How can a binder grip a surface that mixes greasy patches with charged groups? Burying hydrocarbon releases water and tends to help, but any charge or hydroxyl buried alongside it needs a new partner. Our target, an 8-oxo-dGTP diphosphatase from Planctomycetota, poses this problem on a site built from loops, strands and a stretch of helix.

Target sequence: MIGVVVREGRFLLIRRSAHVVAPRYYCFPGGGIHPGESEEEALVREFREELAVEVRPIRKIWRSVTPWQVQLSWWSAEIRGETCPTPNPAEVESVHWTTADEMANLPDSLPSNFEFLQAFRNGLIALRVEDAI

Starting binder, a 119-residue nanobody: QVQLVESGGGLVQPGGSLRLSCAASGFTLNDFFTYWVRQAPGKGPEWLSHMAAGSDEGKYTDSVKGRFTISRDNAKNTLYLQMNSLKPDDTAVYYCVASDPYNPDLDYWGQGTQVTVSS

The two are predicted to dock like this:
């Protein structure tokens, strides 16, 4: 499951650590869902683990399917309070706030980033005032 | 069913060479991120090398750069690691790993092959 946090027209991305799969690649924060865990609970847990922040899941904004027919759930979320994302260096190398144009030009990006951008620019994904723009 | 099977490990003297192979079934390697990972006794896993989905470019950690070469044969659906100038510190179990490029935390591991570099 994948979290989309937007501030002032910029998306929150991470660069993955050198010590995980897809090392040093840019992606949205997220991860797998544990047994008995809802999508919202997984989102809150992943942001806490990766970035040491509490998030409020807002709504499911998109669903994509990988080549292996695995569904990815994309949720808008907002960071609670005024805390700044702090990378957990075991999983995250760095935090980045990027515009859509900047994201499109990042080297070493996961293909899901470009799939999201295409859907966003084509109007399949609409971010609303409630998504904490 | 997804399966990765490593082979080519063994005992080799310092300075020697080995070629590891990883035969994949149930999916197409070229569609996935593919990796070689090793784990020495008493140490955590070390991610040595990978190829991005659809790419022919190998990327390497500093400890093996210039000595190891990752490659993929798409016709045989097989990943390789050519290991040259082997050192005792290269002694480990070597794993072939593949991950979904759209969800890289969804990964598949082989059973591993032992490489021992000793006089």
């Amino acid at each position: 499951m994948i979290g989309v946090v937007v501030r002032e027209g910029r998306f929150l991305l991470i660069r993955r650590s050198a010590h995980v799969v897809a090392p040093r690649y840019y992606c949205f924060p997220g991860g797998g869902i544990h047994p008995g865990e809802s999508e919202e609970e997984a989102l809150v847990r992943e942001f806490r683990e990766e970035l040491a922040v509490e998030v409020r899941p807002i709504r499911k904004i998109w669903r994509s399917v990988t080549p292996w027919q695995v569904q990815l759930s994309w949720w808008s979320a907002e960071i609670r309070g005024e805390t700044c994302p702090t990378p957990n260096p075991a999983e995250v190398e760095s935090v980045h706030w990027t515009t859509a144009d900047e994201m499109a030009n990042l080297p070493d990006s996961l293909p899901s980033n470009f799939e999201f951008l295409q859907a966003f620019r084509n109007g399949l994904i609409a971010l609303r005032v409630e998504d904490a723009i | 069913q997804v399966q990765l099977v490593e082979s080519g490990g063994g005992l080799v003297q310092p300075g020697g060479s080995l070629r590891l192979s990883c035969a994949a079934s149930g999916f197409t390697l070229n569609d996935f991120f593919t990796y070689w990972v090793r784990q020495a006794p008493g140490k955590g896993p070390e991610w040595l090398s990978h190829m991005a989905a659809g790419s022919d470019e190998g990327k390497y950690t500093d400890s093996v750069k210039g000595r190891f070469t990752i490659s993929r044969d798409n016709a045989k659906n097989t990943l390789y690691l050519q290991m040259n100038s082997l050192k005792p510190d290269d002694t480990a179990v070597y794993y072939c790993v593949a991950s979904d490029p759209y969800n890289p935390d969804l990964d598949y591991w082989g059973q591993g092959t032992q490489v021992t570099v000793s006089s």

All the structures and binding effects here come from calculation, with no measurement behind them. Residues are numbered sequentially along each chain, not by an antibody scheme. Every mutation is in the binder, and each variant is compared with its parent, the best design so far. CDR1, CDR2 and CDR3 are the nanobody's variable loops.

What happens if CDR3 takes both D100→S and P104→V, giving up a charge and a ring?

Result: A predicted loss. In the parent, D100 hydrogen-bonds to target T66, and P104 nestles against target R16, V21, A22 and L110. The variant cannot be placed reliably on the target. A weakened polar anchor or a looser loop could be responsible, but we cannot separate the two mutations.

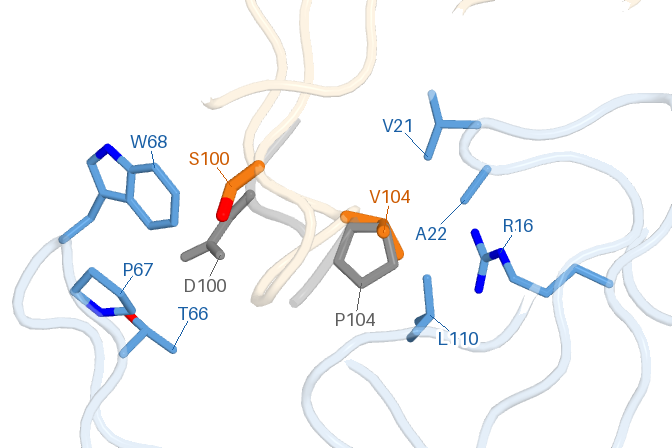
D100→S and P104→V near target R16, V21, T66 and L110, with old side chains gray, new ones orange and target residues blue. In every panel, a dashed line is a polar contact in that particular model; the discussion ignores those that don't recur across predictions.

What does Y102→L do, trading an aromatic side chain in CDR3 for a smaller aliphatic one?

Result: A predicted gain, and this becomes the parent. Leucine keeps tyrosine's contacts with target T66, P67, P111, S112 and E115. Around it, binder V2, F32 and F33 pick up target W68, P67 and P111 respectively, while binder P101, P104 and D107 give up some packing. Leucine may fill this spot between strand and helix while letting the binder settle differently.

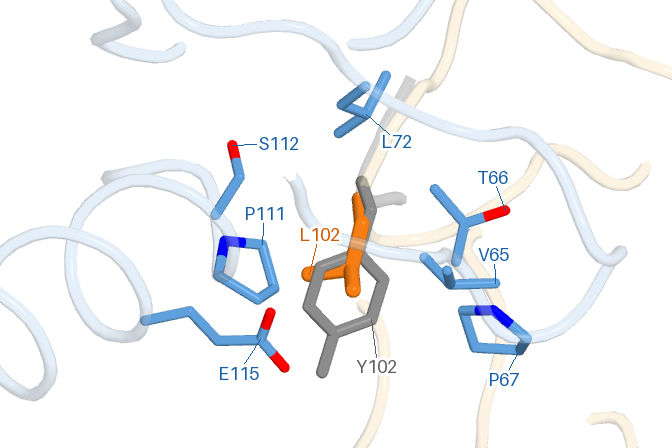
Y102→L among target T66, P67, P111, S112 and E115.

How does the binder respond to Y108→G, which removes a side chain at the end of CDR3?

Result: Binding is predicted to diminish sharply. The tyrosine lies against target W68, and with glycine no dependable binding arrangement emerges. The variant probably suffers from losing aromatic packing, and perhaps from a more flexible backbone.

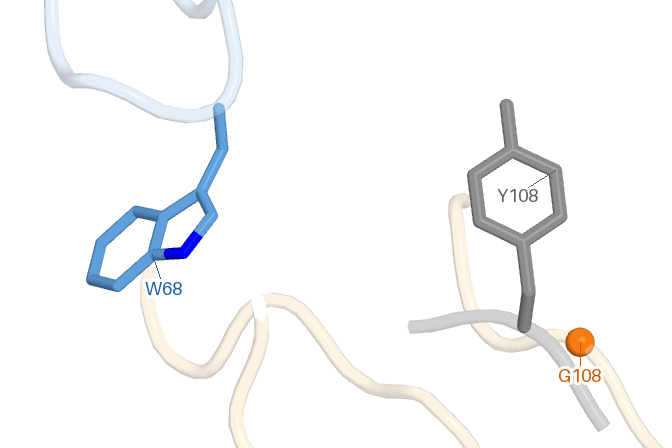
Y108→G beside target W68.

What about D100→S by itself, on the current parent?

Result: It is a much poorer predicted binder. Here D100 packs against target T66 and W68, hydrogen-bonding to T66 and to the W68 backbone. With serine, the model finds no convincing complex. A short, neutral hydroxyl presumably cannot match the carboxylate's reach or its ability to accept hydrogen bonds.

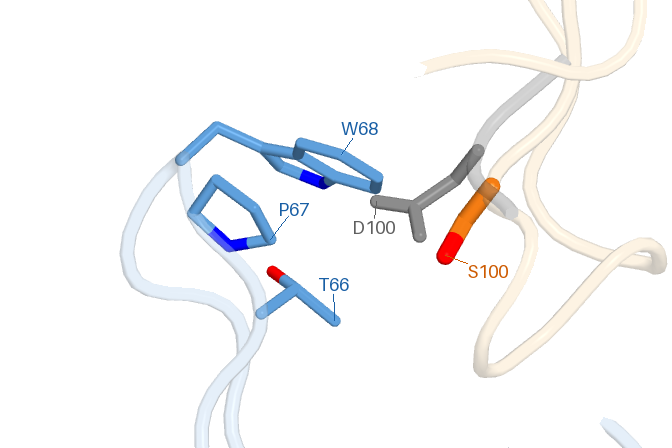
D100→S near target T66, P67 and W68.

Suppose we put an aromatic ring near the start of CDR3 with S99→F. What follows?

Result: A large predicted loss. Serine only grazes target V21 and W68, which might look like room to grow, yet the variant has no well-defined position on the target. The ring may crowd the interface or the base of its own loop.

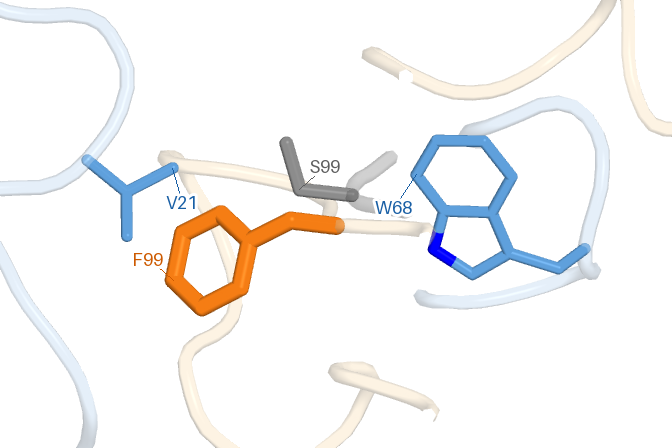
S99→F near target V21 and W68.

How does S99→V fare when paired with F27→L in CDR1?

Result: The pair is predicted to diminish binding greatly. In the parent, F27 rests on target W68, and S99 lightly brushes V21 and W68. The variant's docking is uncertain, so its contacts cannot be read. Losing the ring, adding a branched side chain at 99, or both could be to blame.

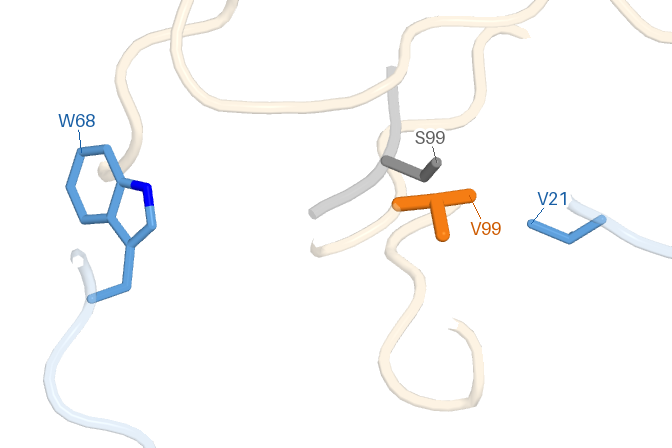
S99→V near target V21 and W68.

What comes of N103→R, which gives CDR3 a long, positively charged side chain?

Result: This is a poorer predicted binder. Asparagine and arginine both pack against target L72, so the contacts do not explain the difference. Arginine finds no salt bridge, and may pay for its size and charge with nothing in return.

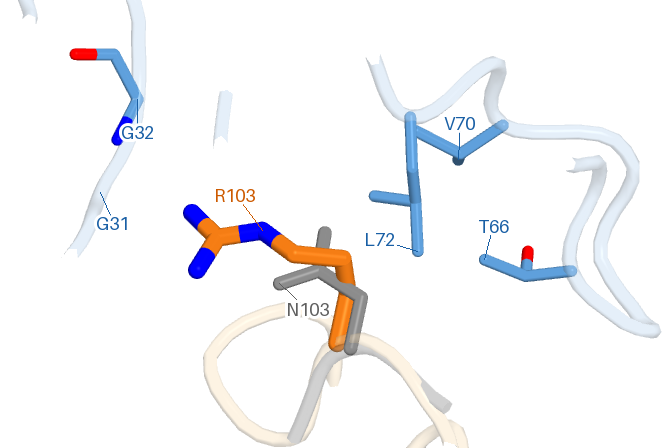
N103→R near target T66, V70 and L72.

And if D107→A takes a negative charge out of CDR3?

Result: Binding is predicted to get a boost, so alanine joins L102 in the parent. Aspartate only skims target V21, and alanine makes no lasting contact, but neighboring binder L106 now packs against target V70. Removing an unpaired charge near a greasy surface may let the loop sit more comfortably.

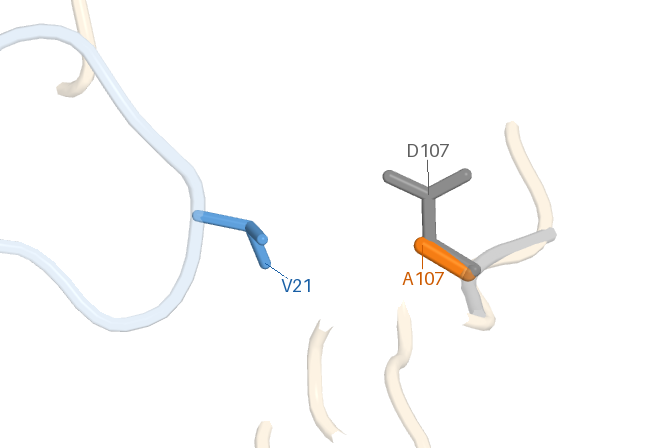
D107→A near target V21.

What would a carboxylate do earlier in that loop, through S99→D?

Result: The prediction is a heavy loss. Serine's faint contacts with target V21 and W68 give way to a complex that cannot be modelled with confidence. Neither neighbor offers a countercharge. Since phenylalanine also fares badly, as does the pair containing valine, this position may simply need to stay small.

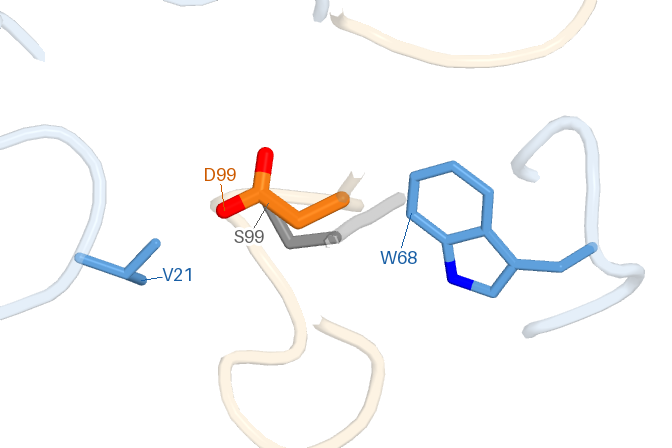
S99→D near target V21 and W68.

How does D105→S, another change from acid to neutral in CDR3, compare with the parent?

Result: It is a far poorer predicted binder. D105 forms a salt bridge with target R16, whereas serine makes only glancing contact with R16 and V21. The broken ion pair is the likely cause. Unlike D107, this aspartate has a charged partner.

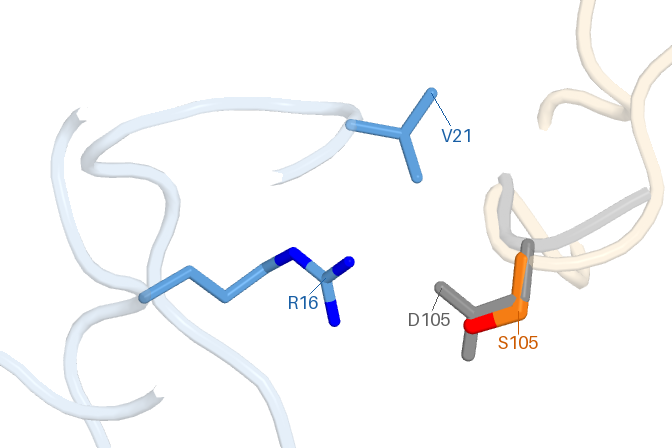
D105→S near target R16 and V21.

What is the effect of Y108→F, which keeps the ring and removes the hydroxyl?

Result: We see a predicted loss. Phenylalanine still lies against target W68, but binder P104 loses contact with target V21. The hydroxyl has no evident hydrogen bond to the target, so it may help by positioning CDR3. The milder penalty than with glycine suggests the ring does much of the work.

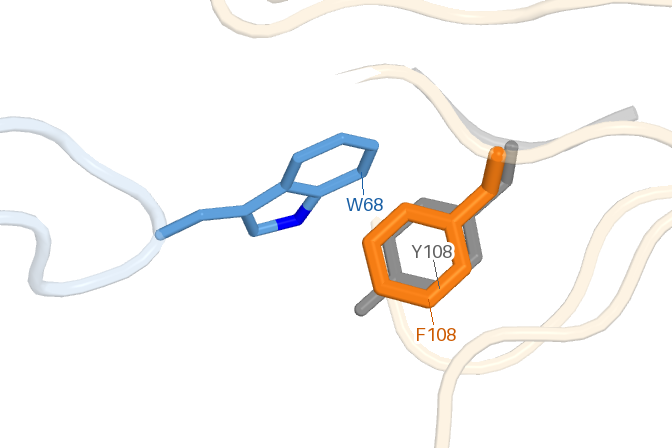
Y108→F beside target W68.

What happens when P104→L puts a larger, more flexible hydrophobic residue in CDR3?

Result: Predicted binding drops steeply. Leucine keeps proline's contacts with target V21, A22 and L110 and also reaches R16. However, binder D105 exchanges its salt bridge to R16 for a hydrogen bond to the backbone of target G32, and binder L106 leaves target V70. Proline probably holds the loop in a shape that serves its neighbors.

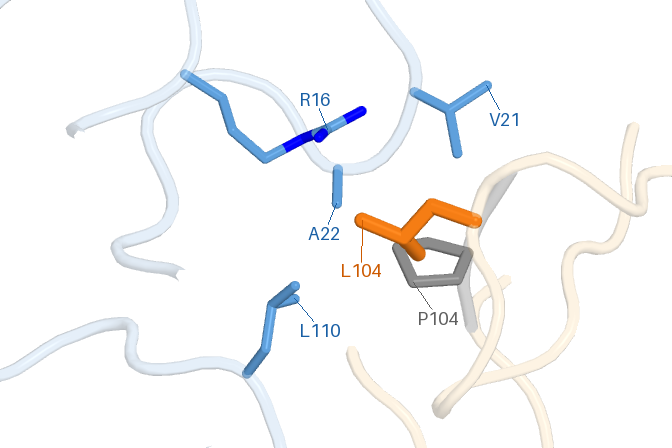
P104→L among target R16, V21, A22 and L110.

What do we get from A52→P in CDR2 together with N103→D in CDR3?

Result: A better predicted binder, and both mutations pass into the parent. Proline, like alanine, hardly meets target Y25. Aspartate keeps asparagine's contact with target L72 and adds V70, while binder H50 loses target P23. A stiffer CDR2 or a snugger fit at 103 could contribute, but neither mutation is tested alone.

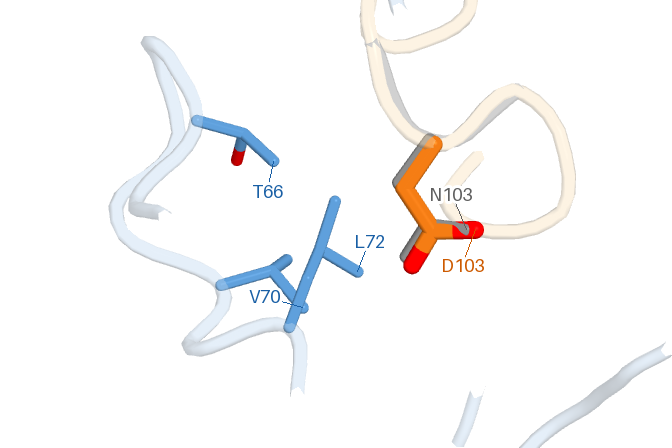
N103→D near target T66, V70 and L72.

How does CDR1 take the added hydroxyl of F33→Y?

Result: It brings a large predicted loss. Phenylalanine packs against target Y25, L110 and P111. Tyrosine keeps Y25 and P111 but loses L110, while binder P104 gains contact with target R16. The hydroxyl finds no hydrogen bond on the target and may push the ring out of its largely nonpolar seat.

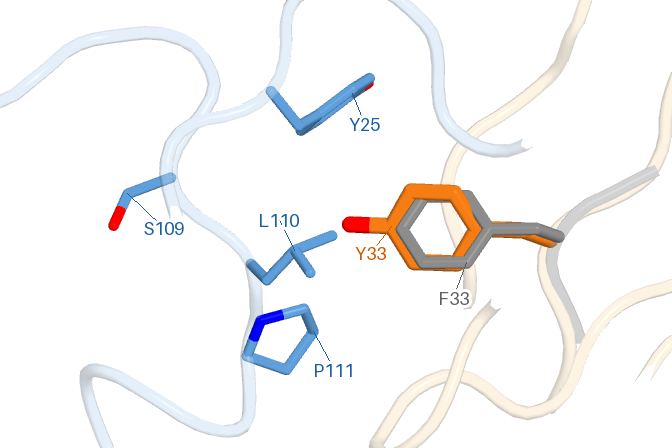
F33→Y among target Y25, L110 and P111.

What if D100→K reverses the charge at that CDR3 position?

Result: This variant is predicted to bind far less well. Aspartate's hydrogen bonds to target T66 and the W68 backbone are no longer in evidence, as no trustworthy placement is found. Lysine is longer and its side chain donates hydrogen bonds, probably a poor match for a spot that suits an acceptor.

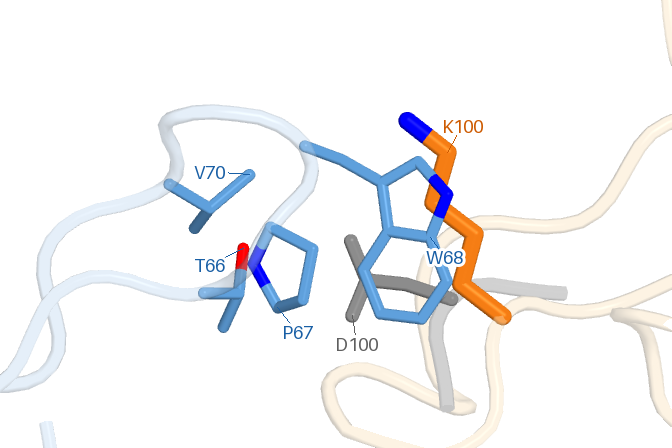
D100→K near target T66, P67, W68 and V70.

And what if the same position becomes hydrophobic, with D100→I?

Result: A major predicted loss, with the binder's position left unresolved. Isoleucine could in principle pack against target T66 and W68 as aspartate does, but its side chain cannot hydrogen-bond. Taken with serine and lysine, this points to a need for a compact, strong acceptor.

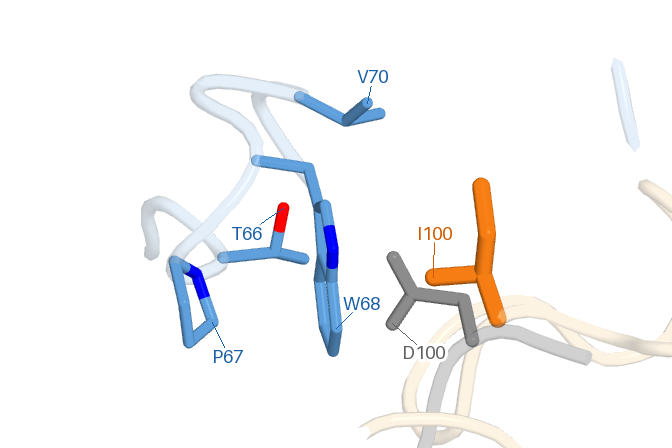
D100→I near target T66, P67, W68 and V70.

How do F27→R in CDR1 and L102→V in CDR3 perform together?

Result: They are predicted to diminish binding substantially. Where F27 packs against target W68, arginine only brushes P67 and W68. Valine keeps most of leucine's contacts but falls short of target P111. Binder V2 and F32 lose W68 and P67 respectively, although binder H50 regains target P23. Thinner hydrophobic packing is a plausible cause, and either mutation could be responsible.

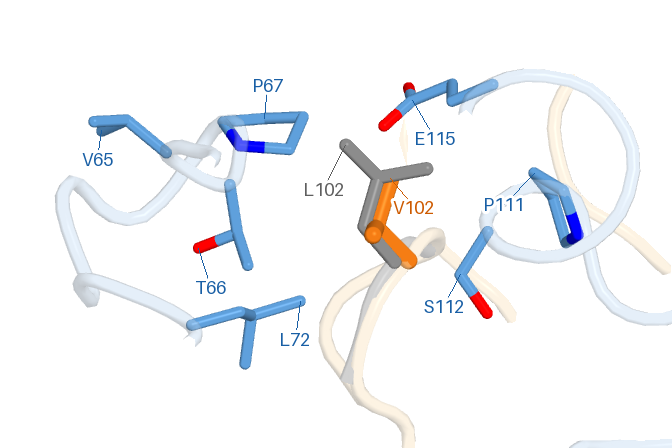
L102→V among target T66, P67, P111, S112 and E115.

What follows from Y35→F in CDR1 combined with P52→V in CDR2?

Result: The variant is a much poorer predicted binder. Phenylalanine still packs against target V21 and A22 but lacks tyrosine's hydrogen bond to the A22 backbone. Valine, like proline, scarcely reaches target Y25. Binder W47 shifts from target H19 to P23, and binder L106 loses target V70. The missing hydrogen bond is a reasonable suspect, though the change at 52 may also matter.

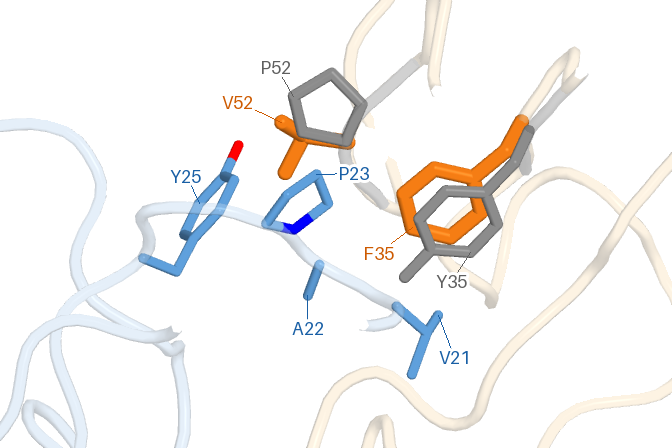
Y35→F and P52→V near target V21, A22, P23 and Y25.

The best design overall carries A52→P, Y102→L, N103→D and D107→A. It is a far better predicted binder than the start, and its interface is modelled with confidence.

Final sequence: QVQLVESGGGLVQPGGSLRLSCAASGFTLNDFFTYWVRQAPGKGPEWLSHMPAGSDEGKYTDSVKGRFTISRDNAKNTLYLQMNSLKPDDTAVYYCVASDPLDPDLAYWGQGTQVTVSS

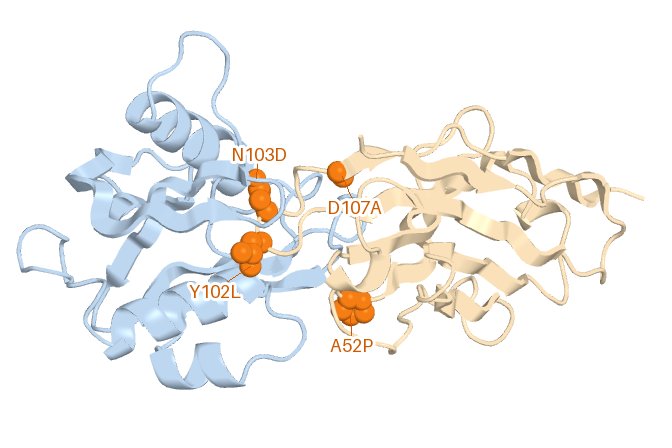
The final complex, with the target pale blue, the binder pale orange and side chains that differ from the start as orange spheres.

So what does this target want? The predictions favor hydrophobic packing held in register by well-placed polar groups. Binder D100 hydrogen-bonds to target T66 and the W68 backbone, binder D105 pairs with target R16, and binder Y35 reaches the backbone of target A22. Binder K59 and W47, never mutated here, add a salt bridge to target D108 and a hydrogen bond to the backbone of target H19.

For packing, the predictions favor aromatic rings around target W68, from binder F27, F32 and especially Y108. They prefer phenylalanine at binder 33 against target Y25, L110 and P111, leucine at 102 between strand and helix, and proline at 104 against target V21, A22 and L110. Serine at 99 and alanine at 107 suit the base of CDR3, while P52 and D103 are supported only as a pair.

The changes to avoid, by these predictions, are replacing the aspartates at binder 100 and 105, enlarging 99, adding a hydroxyl at 33, putting arginine at 103, and accepting extra contact at 104 at the price of the neighboring salt bridge.